Q: How does a small helical protein grip a site made mostly of loops, where tyrosine rings and a methionine need nonpolar cover while an arginine, a lysine and backbone groups need polar partners? The target is a YdhG-like domain-containing protein from Bacillota, and the binder is a 90-residue minibinder.

Target: MEKDIIDEYIQNQDENVQEILVNVRKIIETALPEFTISLAYGMPTYKSKRNLIHFAANKNHLGVYPTPKVIEAFSDELKEYKTSKGAVQFPYNKPIPYELIGKMAKYSYDLYTR

Starting binder: MDEESERLLEEMRRAAEEHADDYSEALDIFEKLFRRFQARTGVSREEILRAQRPVIQGVAKSSRDSDEEFLRGSERAVEHLRRARRRLRR

Modelled complex:
């Protein structure tokens, strides 16, 4: 069985973060009707016609990069999290909102592939 | 002087300015330009990743009112690739 580039990325992270990243991968891949994977900018990346969403393991938080338009569209849902124009931070010391991440991935797909 | 690789760097700078209001489009263009730059110059994958980091840090730091952090990160990426190319020309 051959490991893919996102499996390699996850295995290089701290053990306490690896389960979070596996779950993030799972929810995004369930939400996206079609995608390819890459390691753009050193981050797990999902693409369909264009890059739709990236995620990264940072020291104390999961970084999710769903595009500026998605951040804006989910501003109410993201109010409790630290955001920039194109990124949101999900601290590891609090529950990761996997379903919200999946919704952002699906929204990005609907926005850019339809 | 390698004019083609220098043109790729200038295309990166222009893409950053043209797409500063939607970073995801600039990032897609940069990904293609980074790949072409690597193929043209032979800089390592590690050097490409190092150039990409300030771009992503700029995305993470940019506010709704300013694209300065993204543009600064993009400029640092271009300068890093220029230096990495120079180091290969012993």
């Amino acid at each position: 069985m051959e490991k893919d580039i996102i499996d390699e990325y996850i295995q290089n992270q701290d053990e306490n973060v690896q389960e979070i990243l596996v779950n993030v991968r799972k929810i995004i891949e369930t939400a996206l009707p079609e995608f390819t994977i890459s390691l753009a900018y050193g981050m797990p990346t999902y693409k369909s016609k264009r890059n739709l969403i990236h995620f990264a393991a940072n020291k104390n938080h999961l970084g999710v990069y769903p595009t500026p338009k998605v951040i804006e569209a989910f501003s109410d849902e993201l109010k409790e999290y630290k955001t920039s124009k194109g990124a949101v931070q999900f601290p590891y010391n609090k529950p990761i909102p996997y379903e919200l991440i999946g919704k952002m991935a699906k929204y990005s797909y609907d926005l850019y592939t339809r | 002087m390698d004019e083609e690789s220098e043109r790729l760097l200038e295309e990166m700078r222009r893409a950053a300015e043209e797409h500063a209001d939607d970073y995801s489009e600039a990032l897609d263009i940069f990904e293609k330009l980074f790949r072409r730059f690597q193929a043209r110059t032979g800089v390592s994958r590690e050097e490409i990743l190092r150039a990409q980091r300030p771009v992503i840090q700029g995305v993470a730091k940019s506010s709704r009112d300013s694209d300065e952090e993204f543009l600064r990160g993009s400029e640092r990426a271009v300068e890093h690739l220029r230096r990495a190319r120079r180091r290969l020309r012993r």

A: The binder meets this site mainly through helices 2 and 3. Each step compares a binder mutation with the parent sequence, the best design so far. All structures and effects here are computed rather than measured.

Q: What does L27M do in helix 2?

A: Predicted binding is essentially unchanged, so the parent sequence stays. Like leucine, methionine lies against the target's Tyr41 and keeps a backbone hydrogen bond to it, although some contacts elsewhere drop away.

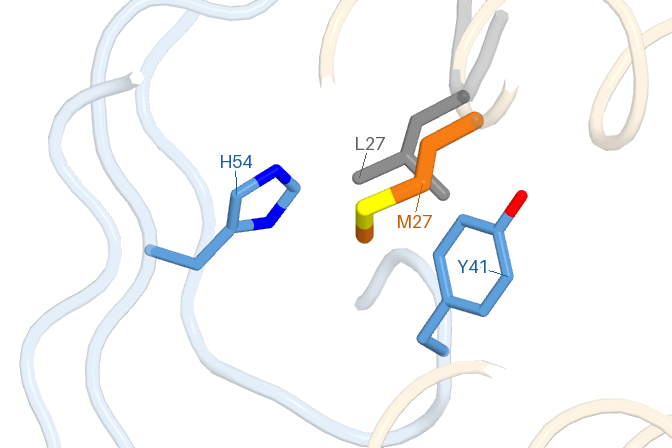
L27M beside the target's Tyr41 and His54, with the old side chain gray, the new one orange and target residues blue. Throughout, dashed lines are the polar contacts of just the one model drawn; a bond that most other predictions lack is treated as absent in the text.

Q: And S62Y, in the loop after helix 3?

A: It is predicted to impair binding. The binder's Ser62 forms a backbone-to-backbone hydrogen bond with the target's Lys85, whereas tyrosine only rests against that residue. The binder's Tyr23 and Val59 also lose packing nearby, suggesting that the ring disturbs the local fit.

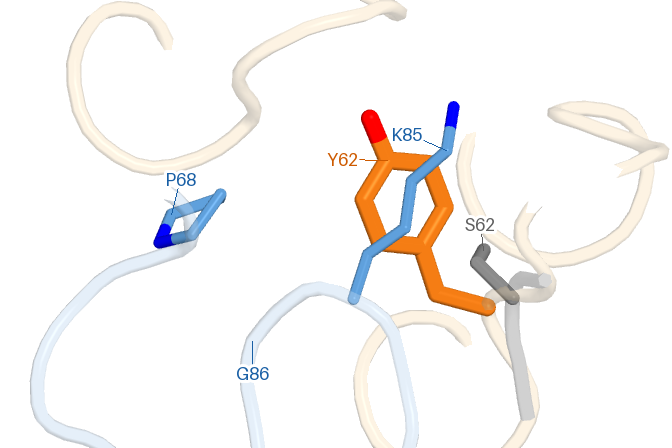
S62Y with the target's Pro68, Lys85 and Gly86.

Q: What about D67N in helix 4?

A: Computed binding goes up, and Asn67 enters the parent sequence. A salt bridge to the target's Lys85 becomes a neutral hydrogen bond, and some contacts elsewhere disappear. That does not explain the gain, though an amide may cost less to withdraw from water than a carboxylate.

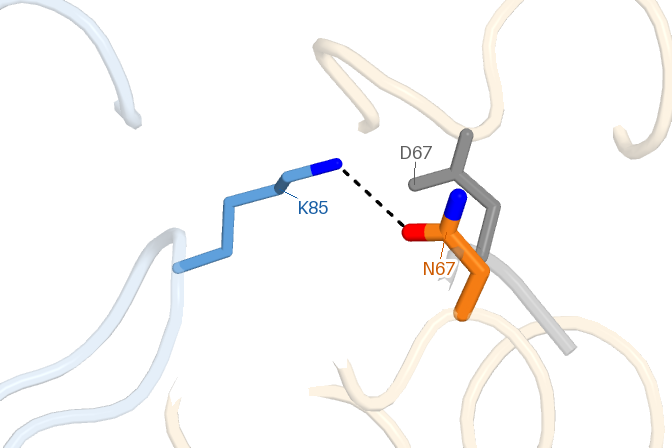
D67N beside the target's Lys85.

Q: How does L27K fare?

A: Predicted binding is sharply reduced, and the binder can no longer be placed reliably on the target. Leucine covers the ring of the target's Tyr41, a setting that probably suits a charged side chain poorly.

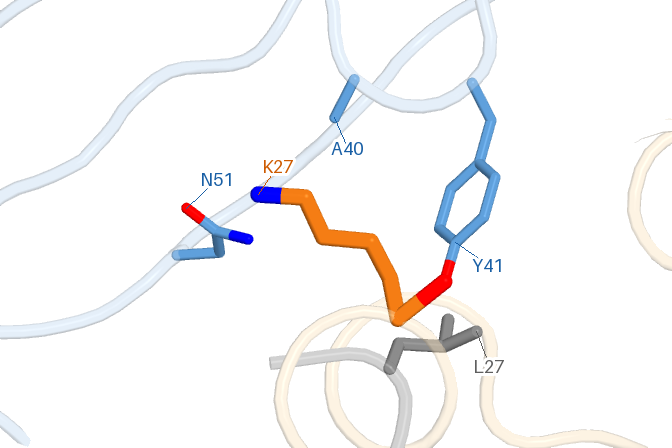
L27K with the target's Ala40, Tyr41 and Asn51.

Q: What happens with A20W, in the loop before helix 2?

A: It is expected to hurt considerably. Both residues only graze the target's Lys85, but the binder's Asn67 loses its hydrogen bond to that lysine. The bulky indole may interfere indirectly.

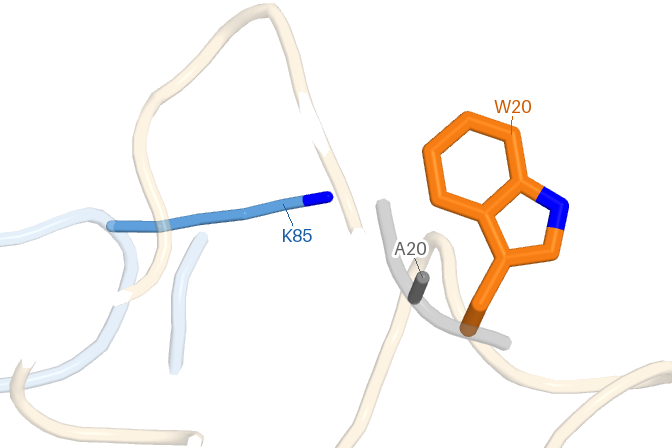
A20W near the target's Lys85.

Q: And I56L in helix 3?

A: The predicted effect is strongly negative. Isoleucine nestles against the target's Tyr41, Met43 and Tyr65, while leucine misses Tyr65. The side chains are the same size, so the position of the branch seems to matter.

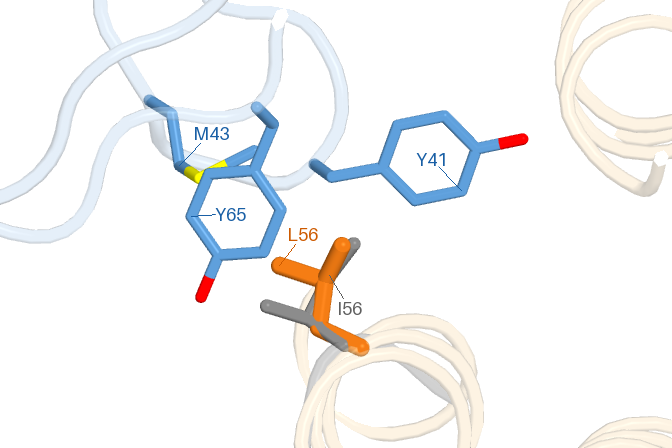
I56L with the target's Tyr41, Met43 and Tyr65.

Q: What does S63A do, in the loop after helix 3?

A: Computed binding goes down. Serine and alanine each just brush the target's Lys85, so the contacts leave this unexplained.

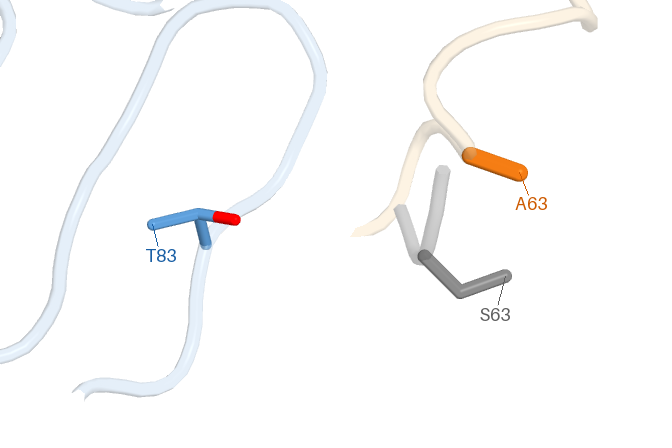
S63A near the target's Thr83.

Q: How about D28E in helix 2?

A: This step is predicted to improve binding, and Glu28 joins Asn67 in the parent sequence. Glutamate keeps aspartate's salt bridge to the target's Arg50 and hydrogen bond to its Asn51. It also packs against both and bonds to the Asn51 backbone, contacts that aspartate makes in the starting design but lacks after D67N. The extra methylene plausibly brings the same charge within easier reach.

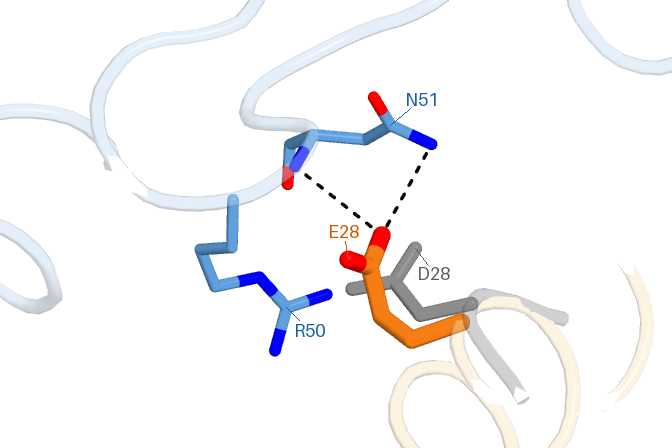
D28E with the target's Arg50 and Asn51.

Q: And K61H, at the end of helix 3?

A: Predicted binding stays about level, and lysine is retained. Either residue has only glancing contact with the target's Ser84, which may be why the exchange matters little.

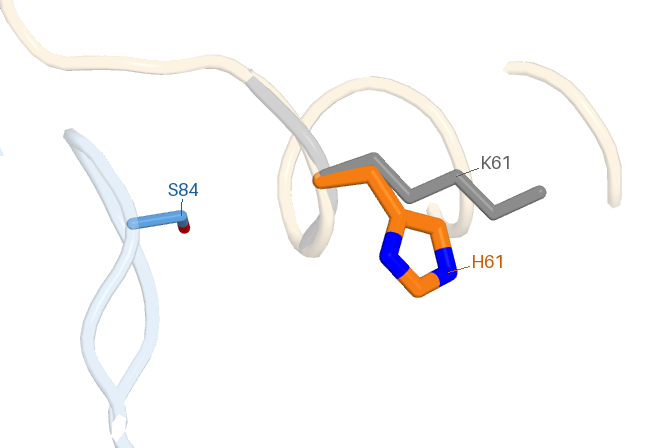
K61H near the target's Ser84.

Q: What does L27M do in the present parent sequence?

A: Now computed binding falls steeply. Methionine again preserves leucine's contacts with the target's Tyr41, but the binder's Glu31 trades its backbone hydrogen bond to that tyrosine for packing, and the binder's Val55 comes against it too. A mutation's effect can apparently depend on the surrounding sequence, which here includes Glu28 and Asn67.

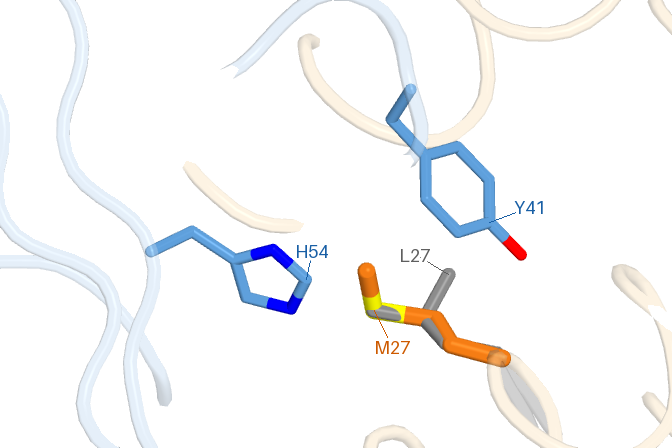
L27M with the target's Tyr41 and His54.

Q: What about Y23N, at the start of helix 2?

A: It is predicted to impair binding severely, and no dependable bound arrangement emerges. Tyrosine lies against the target's Pro68, Lys85 and Gly86 and hydrogen-bonds to the Gly86 backbone. Asparagine is probably too short to do both jobs.

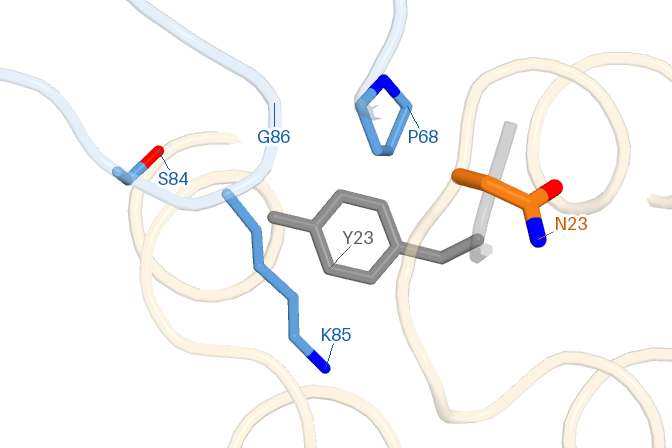
Y23N laid onto the earlier design's pose, with the target's Pro68, Ser84, Lys85 and Gly86.

Q: And E4D in helix 1?

A: The predicted effect is negative. Neither residue has lasting contact with the target, so the interface offers no explanation. Aspartate's lower tendency to form helices is one possibility.

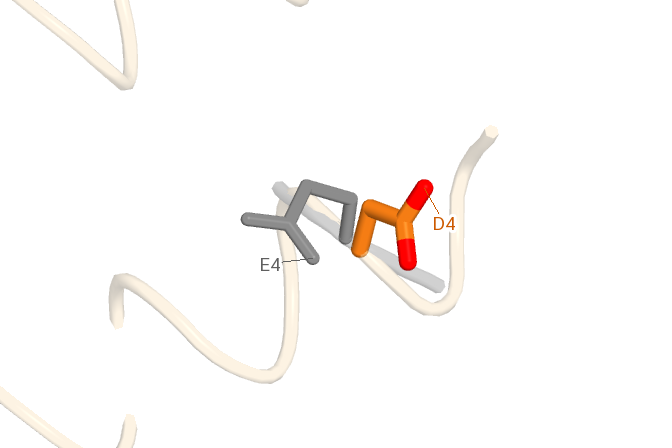
E4D, with no target residue close enough to draw.

Q: How does S24T fare in helix 2?

A: Predicted binding is reduced. Serine hydrogen-bonds to the target's Arg50 and sits against its Thr67. Threonine leaves Thr67 and meets Arg50 through packing and a backbone hydrogen bond, while the binder's Glu25 loses its salt bridge to that arginine. The added methyl may crowd this polar cluster.

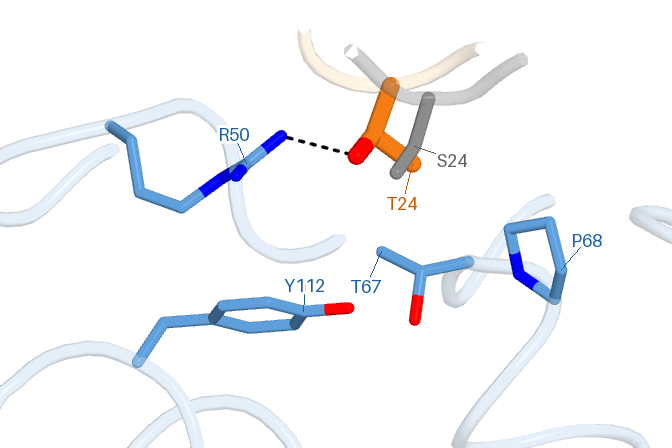
S24T with the target's Arg50, Thr67, Pro68 and Tyr112.

Q: What does Y23F do?

A: Computed binding drops a long way. Phenylalanine still touches the target's Lys85, but loses the hydrogen bond to its Gly86 and the packing against its Pro68 and Gly86. Since only the hydroxyl is removed, that group likely holds the ring in position.

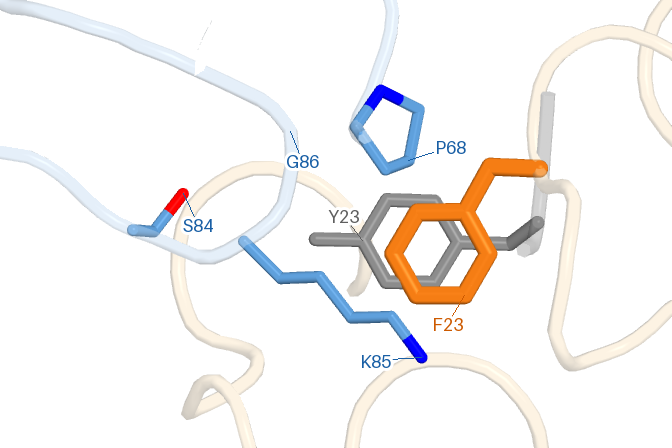
Y23F with the target's Pro68, Ser84, Lys85 and Gly86.

Q: And S24N?

A: This mutation is expected to hurt badly. Asparagine stays against the target's Thr67 but gives up the hydrogen bond to its Arg50. As with threonine, the binder's Asp22 parts from the target's Pro68, suggesting that larger side chains here shift their neighbors.

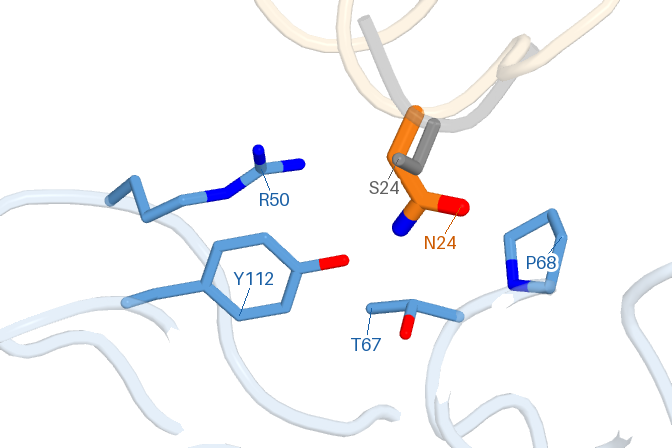
S24N with the target's Arg50, Thr67, Pro68 and Tyr112.

Q: What happens with A60K in helix 3?

A: Predicted binding is greatly reduced. Alanine's backbone hydrogen bond to the target's Ser84 disappears, and lysine instead leans on and hydrogen-bonds to the target's Tyr65. The binder's Ile56 loses that ring, echoing I56L, so the new contacts may displace more valuable ones.

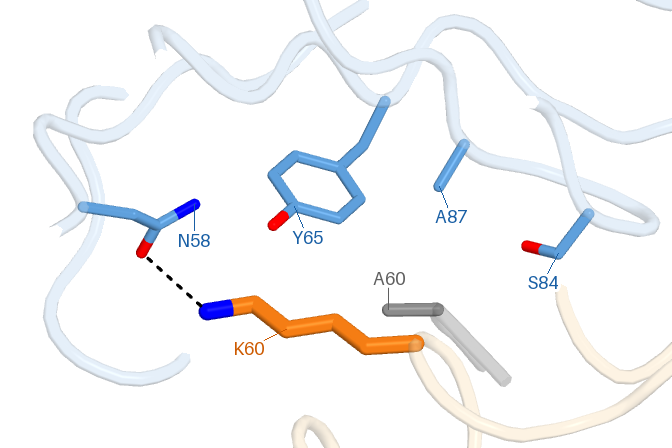
A60K with the target's Asn58, Tyr65, Ser84 and Ala87.

Q: How about E25R in helix 2?

A: The predicted effect is large and negative. Glutamate forms a salt bridge with the target's Arg50, which arginine hardly contacts, probably because like charges repel. New salt bridges elsewhere do not compensate, and the binder's Glu28 loses a hydrogen bond to the target's Asn51.

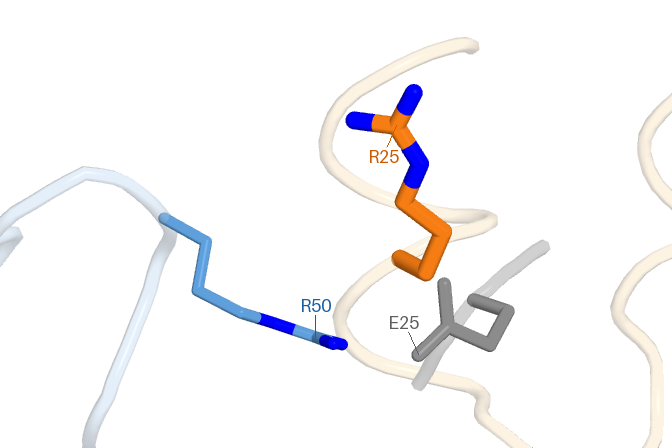
E25R beside the target's Arg50.

Q: Which design comes out best overall?

A: The one carrying D67N and D28E. Its predicted binding is far better than the starting design's, and its interface is modelled with confidence.

Final binder: MDEESERLLEEMRRAAEEHADDYSEALEIFEKLFRRFQARTGVSREEILRAQRPVIQGVAKSSRDSNEEFLRGSERAVEHLRRARRRLRR

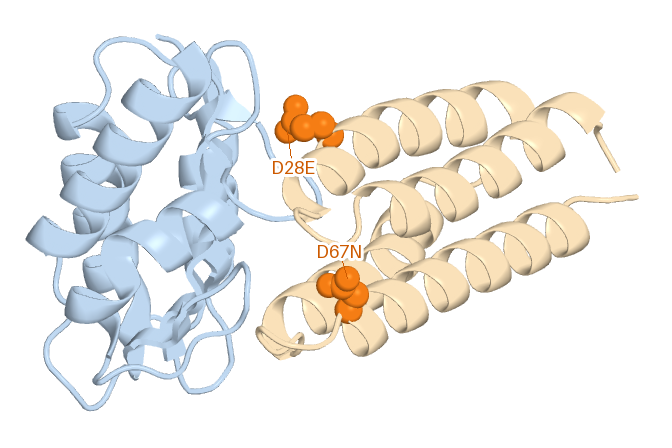
The whole final complex, with the target pale blue, the binder pale orange and the D28E and D67N side chains as orange spheres.

Q: So what does this target want from a binder?

A: The predictions favor closely fitted nonpolar side chains over the target's Tyr41, Met43 and Tyr65, especially the binder's Leu27 and Ile56, with its untested Phe34 and Val59 alongside. At binder position 23 they favor tyrosine, whose ring and hydroxyl together engage the target around Pro68 and Gly86.

Facing the target's Arg50 and Asn51, they favor a small serine at binder position 24 and glutamates at 25 and 28. Along the target's Ser84 and Lys85, they favor the binder's compact Ala60 and Ser62, which make backbone hydrogen bonds, and a neutral asparagine over aspartate at 67.

They argue against positive charge at binder positions 25, 27 and 60, bulky rings at 20 and 62, and assuming that a similar side chain will serve at 23, 24, 27 or 56.